# Designing a minibinder for a bacterial GCN5 family acetyltransferase

The target is a bacterial acetyltransferase of the GCN5 family, and the binder is a 73-residue miniprotein.

Target sequence: MGDRQRDGFVLTQDAERLDLDRVHRWLSVESYWATGRERDAIERSIAGSRPYAVHLDRTQVAFARAVTDGATFAWVCDVFVDEAHRGRGLGTWLVDSIVEDLTEAGVPRILLATRDAQDVYARSGFTVLDAGGRFMEIDRRPTRAAILGLS

Starting binder: GTEELEEALDELGIKHPVLRRSMKLYYKSKPGKSFREYYRKNKDKMSKADKKKAIKKMAKEMDRDADESNEFD

Computed backbone of the complex, before any changes:
């Protein structure tokens, strides 16, 4: 009985209830950050993380996931709310629920990246990270590589 | 609206379907609003080189961080 309920919506971590066709379409087709992500990559990413979903009746209307070792840190990503249900706080509810669960598990550091929703996530307890150049990346995502390789 | 972006992508020879879709989604998104407004205002005064530079800058911005949200208000 780990489900949460609000306004007829049910928030669940039960991976068996995931609508993988919807998640695939939302991320690969309808999101700008995961455009073109292959079905196999989506399935592997879910298997390696803690997926969360919101349902209205039996229809999945939102998704998020947390990548974590359950002990030292977590990365919250792939937050997507079906367009018909936006503006109702479902994305915030997903993130709040993830943060609550990770906090109860004793995970001391929770990260996410957002381009313009800093104020939204501040309500869930996030603050802007003062990185000071301390975060580094190897970025091989296709869109950046394709643009840089136009020559 | 993404017609003006698509015209620029065609002019620049950017044909990769996944890249074009990603760029159109970003252009229409809330995070893309600033670039969209700038481009619409200025495109008629921009050379092909100006458009290439602008498009590369947009692509760099959209690729900088993992970003999972324009589904909020």
């Amino acid at each position: 009985m780990g489900d949460r309920q609000r306004d007829g919506f049910v928030l669940t971590q039960d991976a068996e209830r995931l609508d993988l066709d919807r998640v695939h379409r939302w991320l690969s087709v309808e999101s700008y950050w995961a455009t073109g992500r292959e079905r196999d990559a989506i399935e592997r990413s879910i298997a390696g993380s803690r997926p969360y979903a919101v349902h209205l009746d039996r229809t999945q209307v939102a998704f998020a996931r947390a990548v974590t070792d359950g002990a030292t840190f977590a990365w919250v990503c792939d937050v997507f709310v079906d367009e018909a249900h936006r503006g109702r706080g479902l994305g915030t509810w997903l993130v709040d629920s993830i943060v609550e669960d990770l906090t109860e598990a004793g995970v001391p550091r929770i990260l996410l990246a957002t381009r313009d929703a800093q104020d939204v996530y501040a309500r869930s307890g996030f603050t802007v990270l003062d990185a000071g150049g301390r975060f580094m990346e190897i970025d091989r995502r296709p869109t950046r590589a394709a643009i840089l390789g136009l020559s | 609206g993404t017609e003006e972006l698509e015209e620029a992508l065609d002019e620049l020879g950017i044909k990769h379907p996944v890249l074009r879709r990603s760029m159109k989604l970003y252009y229409k998104s809330k995070p893309g609003k600033s670039f969209r407004e700038y481009y619409r205002k200025n495109k008629d005064k921009m050379s092909k080189a100006d458009k290439k530079k602008a498009i590369k800058k947009m692509a760099k911005e959209m690729d900088r961080d993992a970003d999972e949200s324009n589904e909020f208000d």

The site spans the target's loop around Y32 and T35, the stretch around R115, a patch including V120 and Y121, and the end of the chain from R141 onward. The binder meets it mainly through helices 2 and 4 and its tail. All structures and binding effects here are computed estimates, not measurements. Each mutant is compared with the reference, the best design so far.

## Mutant 1

Does the S29P, D73S mutant lose affinity for the target?

Result: Yes, a large loss is predicted. In the reference, binder loop residue S29 only grazes target Y32, while D73, ending the tail, hydrogen-bonds to the target's G87 backbone. The mutant has no reliable placement, so either substitution could be responsible.

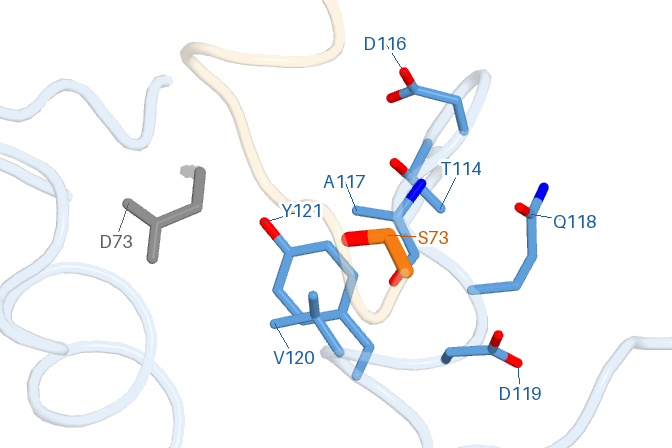
D73S overlaid on the reference near target A117, V120 and Y121, with the old side chain gray, the new one orange and target residues blue. Here and below, any dashes link polar atoms that lie close in one sampled model; the text follows the consensus of the predictions, so the two can differ.

## Mutant 2

Can you tell whether A66D with N70H damages the interface?

Result: No, binding likely benefits, and this becomes the reference. Both original residues hardly reach the target. Now the binder's D66, in helix 4, forms a salt bridge with target R144, and its tail residue H70 rests against target V79 and hydrogen-bonds to Y121. Either could supply the gain.

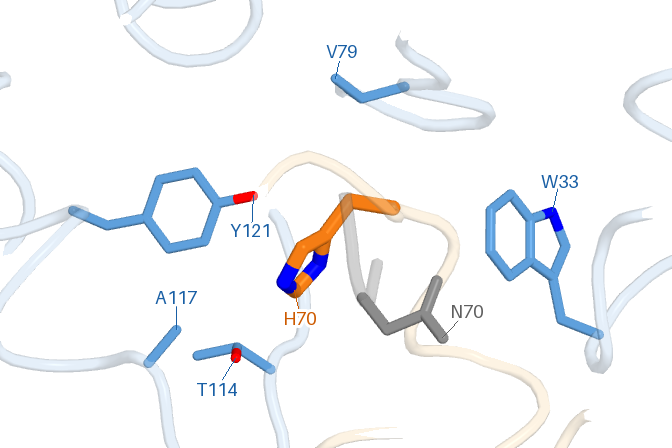
N70H near target W33, V79 and Y121, with the old binder overlaid on the new placement.

## Mutant 3

Does A59L strengthen the binder's hold?

Result: Yes, predicted binding strengthens, and L59 is carried forward. Alanine at this helix 4 position touches only target R144, whereas leucine also reaches A145 and L148. The longer nonpolar side chain probably buries more of this greasy surface.

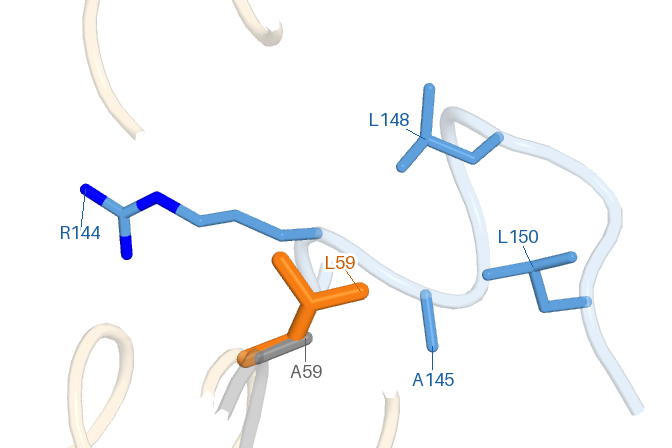
A59L beside target R144, A145 and L148.

## Mutant 4

Does the D63W mutant lose affinity?

Result: Yes, predicted affinity falls sharply. Binder D63, in helix 4, lies against target T143 and engages R144 through both a backbone hydrogen bond and a salt bridge. Tryptophan is bulky and uncharged, which may explain why no convincing complex emerges.

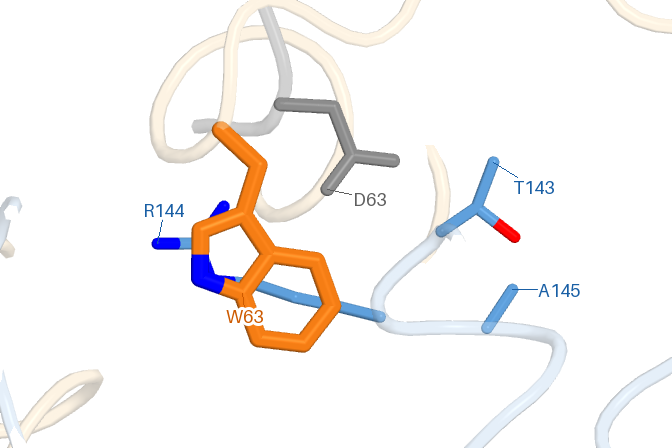
D63W overlaid on the reference near target T143, R144 and A145.

## Mutant 5

Would E68S damage the interface?

Result: No, binding likely holds, and the reference stays. The binder's tail residue E68 hydrogen-bonds to target T114 and the R115 backbone, while serine simply touches A113. Those bonds appear dispensable, perhaps because water satisfies the same groups nearly as well.

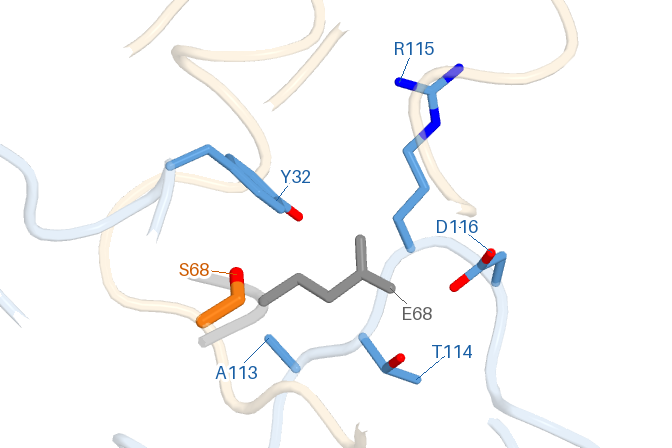
E68S beside target A113, T114 and R115.

## Mutant 6

Does L19M with D63E tighten the binder's grip?

Result: No, modelled binding weakens. In binder helix 2, methionine keeps leucine's contacts with target R144, I147 and L148. Binder E63 keeps its hydrogen bond to the R144 backbone but loses the salt bridge, making it the likelier cause.

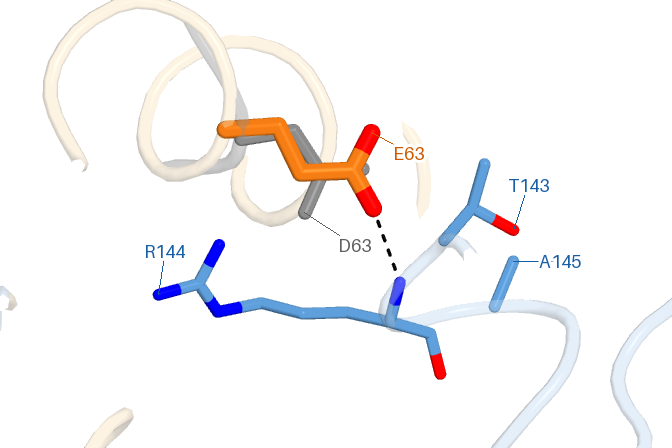
D63E beside target T143, R144 and A145.

## Mutant 7

Does D63E alone cost affinity?

Result: Yes, a loss is predicted. The salt bridge to target R144 again disappears, as does the hydrogen bond from the binder's M62 backbone to that arginine. Glutamate has the same charge as aspartate, so its extra methylene probably spoils the geometry.

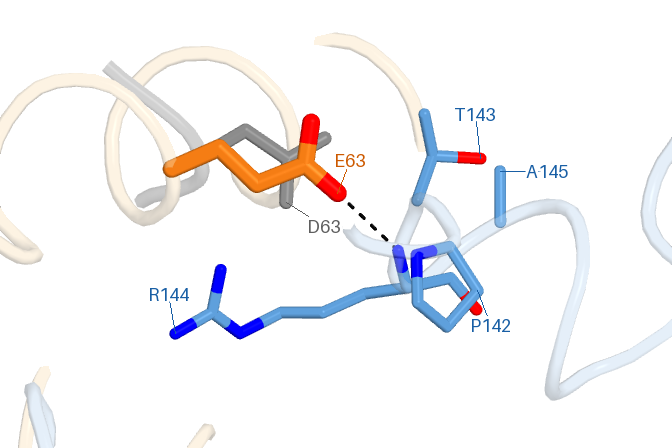
D63E near target P142, T143 and R144.

## Mutant 8

Can you tell whether M62Y, H70F and E71D together harm the interface?

Result: Yes, binding likely suffers greatly. In the reference, binder M62 in helix 4 lies against target R144, tail residue H70 touches V79 and Y121, and E71 skims Y32 and R86. The new aromatic rings might crowd their surroundings, but without a dependable complex the cause remains open.

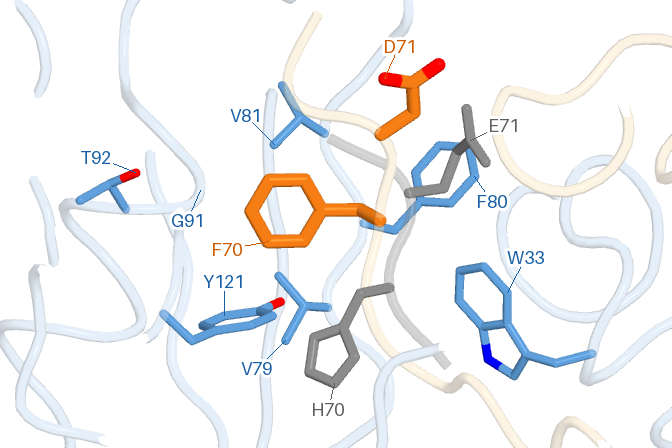
H70F and E71D near target W33, V79 and Y121.

## Mutant 9

Do S22N, P31G and D73W strengthen the binder's hold?

Result: No, predicted binding is far weaker. Binder N22, in helix 2, adds hydrogen bonds to target Y32, T35 and R144, and W73 reaches the nonpolar A117, V120 and Y121. However, G31 in helix 3 gives up proline's contact with Y32 and its backbone bond to R115, and binder E61 loses its R115 salt bridge. Flexible glycine may loosen this region, though no substitution is isolated.

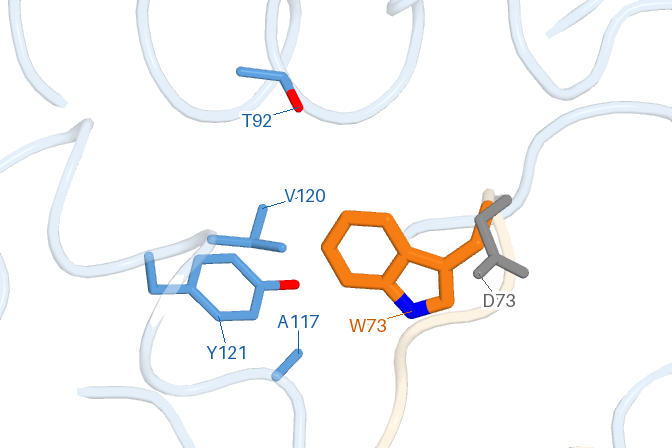
D73W beside target A117, V120 and Y121.

## Mutant 10

Does the R21S, S22D, L59F mutant lose affinity?

Result: Yes, the predicted loss is large, with no trustworthy placement. In the reference, binder R21 in helix 2 leans on target V29 and T35, S22 touches T35, and L59 covers R144, A145 and L148. A shortened side chain, a new charge or a rigid ring could each disturb the fit.

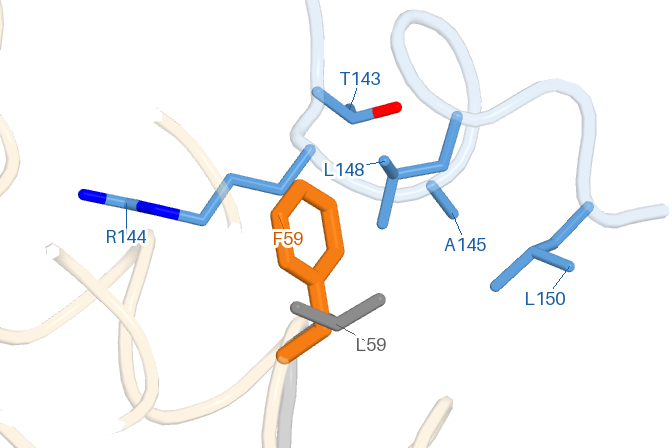
L59F overlaid on the reference near target R144, A145 and L148.

## Mutant 11

Would Y26L with L59Y damage the interface?

Result: Yes, binding likely suffers badly, and the binder finds no clear position. Its Y26, in helix 2, normally contacts target Y32 and hydrogen-bonds to R115. Leucine removes that ring, while tyrosine adds bulk at binder position 59. Both aromatics tried at 59 appear in much poorer mutants, but neither is tested alone.

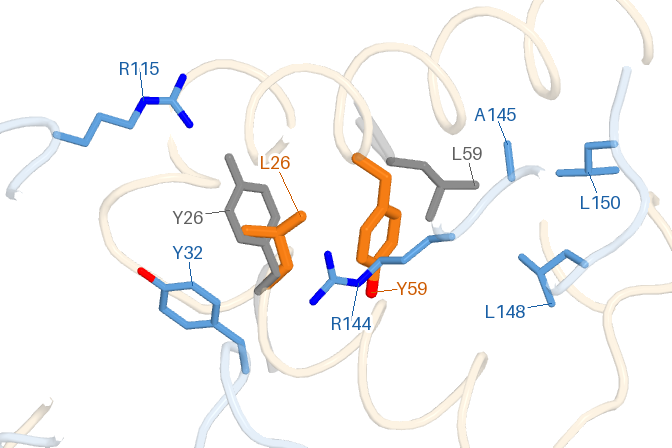
L59Y and Y26L overlaid on the reference near target Y32, R115, R144 and L148.

## Mutant 12

Do D65L, E68A and E71Y improve the binder's grip?

Result: No, predicted binding stays roughly level, and none is kept. Binder position 65, in helix 4, trades a salt bridge with target R115 for nonpolar contact, and A68 drops glutamate's hydrogen bonds and touches A113. Binder Y71 gains contact with target Y32, W33 and R86, which may offset the polar losses.

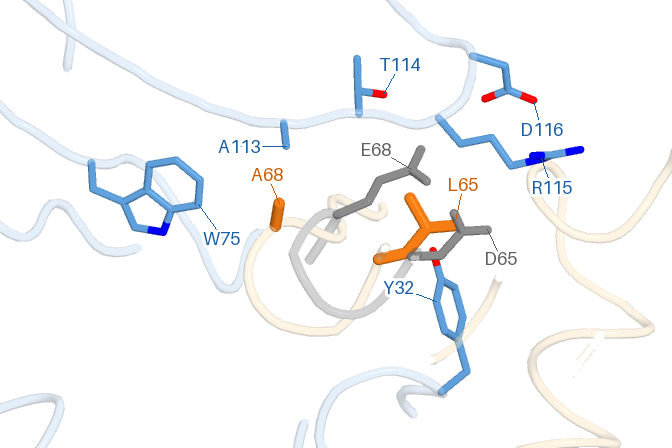
E68A and D65L near target Y32, A113 and R115.

## Mutant 13

Does the Y26V, E68V mutant lose affinity?

Result: Yes, a steep drop is predicted, with no settled complex. The binder loses its ring against target Y32 and its glutamate against T114 and R115. Since position 68 tolerates serine and alanine, suspicion falls on position 26, although branched valine could be awkward at either.

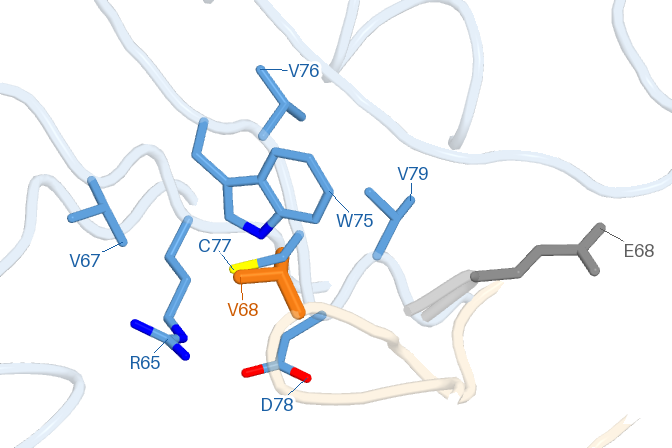
E68V overlaid on the reference near target W75, C77 and V79.

## Mutant 14

Can you tell whether P31H with F72P damages the interface?

Result: No, binding likely improves, and this becomes the reference. Binder H31 hydrogen-bonds to target Y32 and D116, which proline's side chain cannot do. In the tail, P72 gives up phenylalanine's contacts with target V79, V81 and G91, keeps V120 and Y121, and adds A117 and a backbone bond with T92. Binder S69 also bonds to the target backbone, suggesting a better-seated tail, but the substitutions cannot be credited separately.

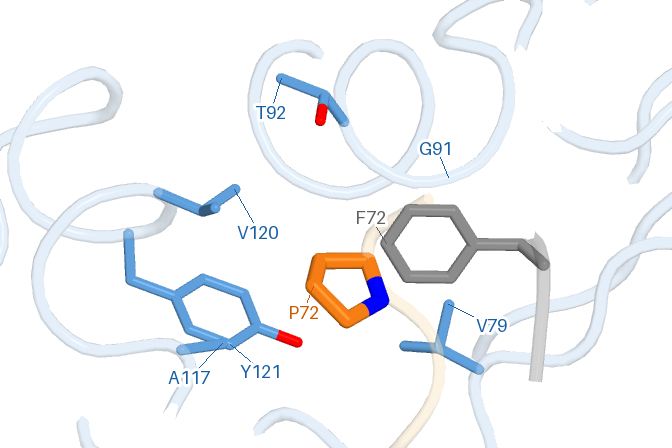
F72P near target T92, V120 and Y121, with the old binder overlaid on the new placement.

## Mutant 15

Does Y26F strengthen the binder's hold?

Result: No, modelled binding stays about where it was, so the reference is unchanged. Phenylalanine meets target Y32 as tyrosine does, suggesting that the hydroxyl adds little.

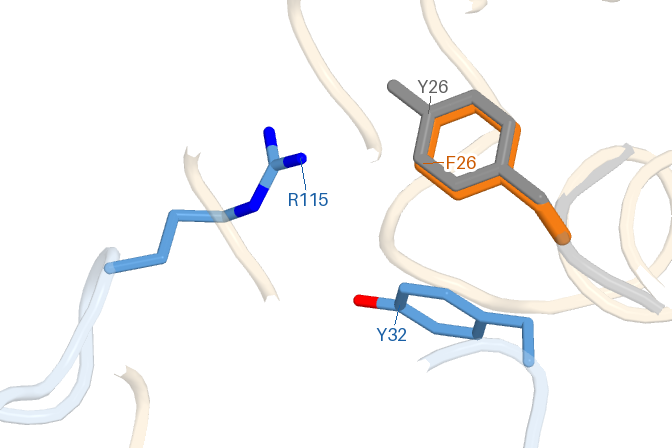
Y26F beside target Y32 and R115.

## Mutant 16

Does the R40K mutant lose affinity?

Result: No, predicted affinity is preserved, and the reference stays. Neither side chain at this binder helix 3 position steadily touches the target. Binder P72 loses contact with target A117, V120 and Y121, a shift this substitution does not readily explain.

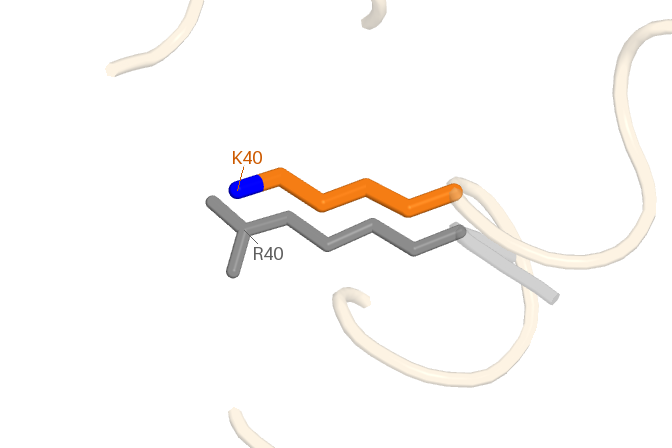
R40K, with no target residue close enough to draw.

## Mutant 17

Would Y26F, R64E and E68D together damage the interface?

Result: No, binding likely benefits, and all three are kept. Binder F26 still meets target Y32, position 64 in helix 4 makes no steady contact, and the shorter D68 leaves A113 but retains T114 and the R115 backbone bond. Binder E71 gains contact with target F80 and a salt bridge with R86. As Y26F alone is neutral, the other substitutions probably matter more, perhaps by repositioning the tail or complementing nearby arginines.

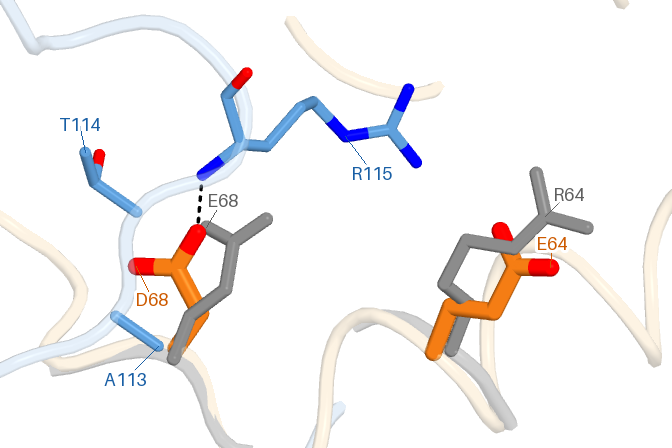
E68D and R64E with target A113, T114 and R115.

## Mutant 18

Does H31P with D66A tighten the binder's grip?

Result: No, predicted binding is much weaker. These reversions leave binder position 31 against target Y32 and R115 but remove the salt bridge from position 66 to R144. Binder D68 also releases target T114 and R115. Despite new polar contacts elsewhere, the pattern suggests that D66 helps anchor the interface, though H31P may share the blame.

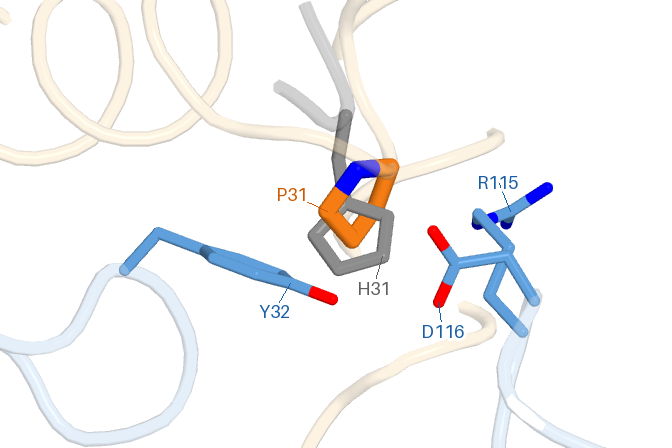
H31P beside target Y32, R115 and D116.

## Mutant 19

Does the S22L, M62F, E71Y mutant lose affinity?

Result: Yes, a large loss is predicted, with no credible placement. Leucine cannot reproduce binder S22's hydrogen bonds to target T35 and the Y32 backbone, phenylalanine may crowd target R144, and tyrosine removes binder E71's salt bridge with R86. Their separate effects are unknown.

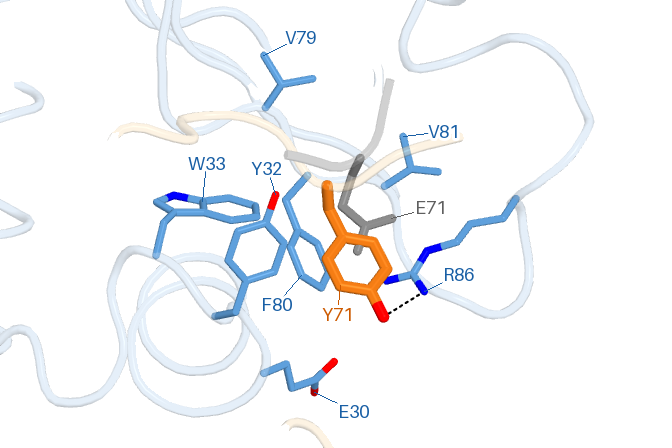
E71Y near target V79, F80 and R86.

## What this target wants

The best design is mutant 17, predicted to bind far better than the start. It carries Y26F, P31H, A59L, R64E, A66D, E68D, N70H and F72P.

Final binder: GTEELEEALDELGIKHPVLRRSMKLFYKSKHGKSFREYYRKNKDKMSKADKKKAIKKMLKEMDEDDDDSHEPD

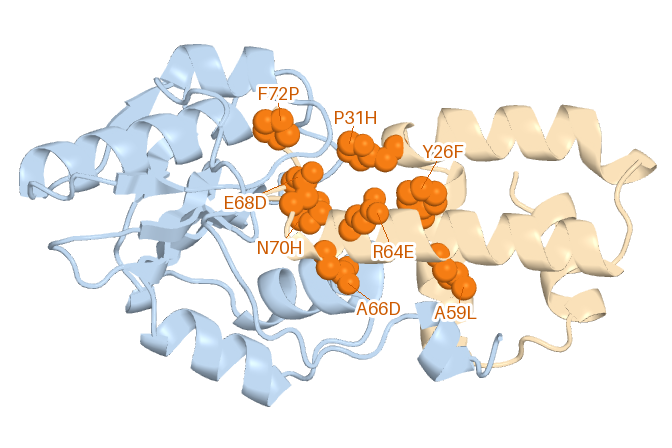
The final complex, with the target pale blue, the binder pale orange and side chains changed from the start as orange spheres.

The predictions favor an acidic helix 4 facing the target's arginines. Binder D63 and D66 pair with target R144, E61 and D65 with R115, and D67 with R141. The evidence is clearest at 63, where even glutamate is worse than aspartate. Nearby, leucine at binder position 59 suits the nonpolar surface around target A145.

Along the target's Y32 and T35 loop, the favored binder has a small polar residue at 22, an aromatic ring at 26 and histidine at 31. Its tail combines backbone hydrogen bonds with H70 against target W33, E71 paired with R86, and P72 against V120 and Y121. Binder position 68 is comparatively forgiving.

The predictions argue against lengthening D63 or replacing it with tryptophan. More tentatively, since these substitutions come only in combinations, they discourage aromatics at binder positions 59 and 62, aliphatic residues at 26, glycine at 31 and removing the acid at 66.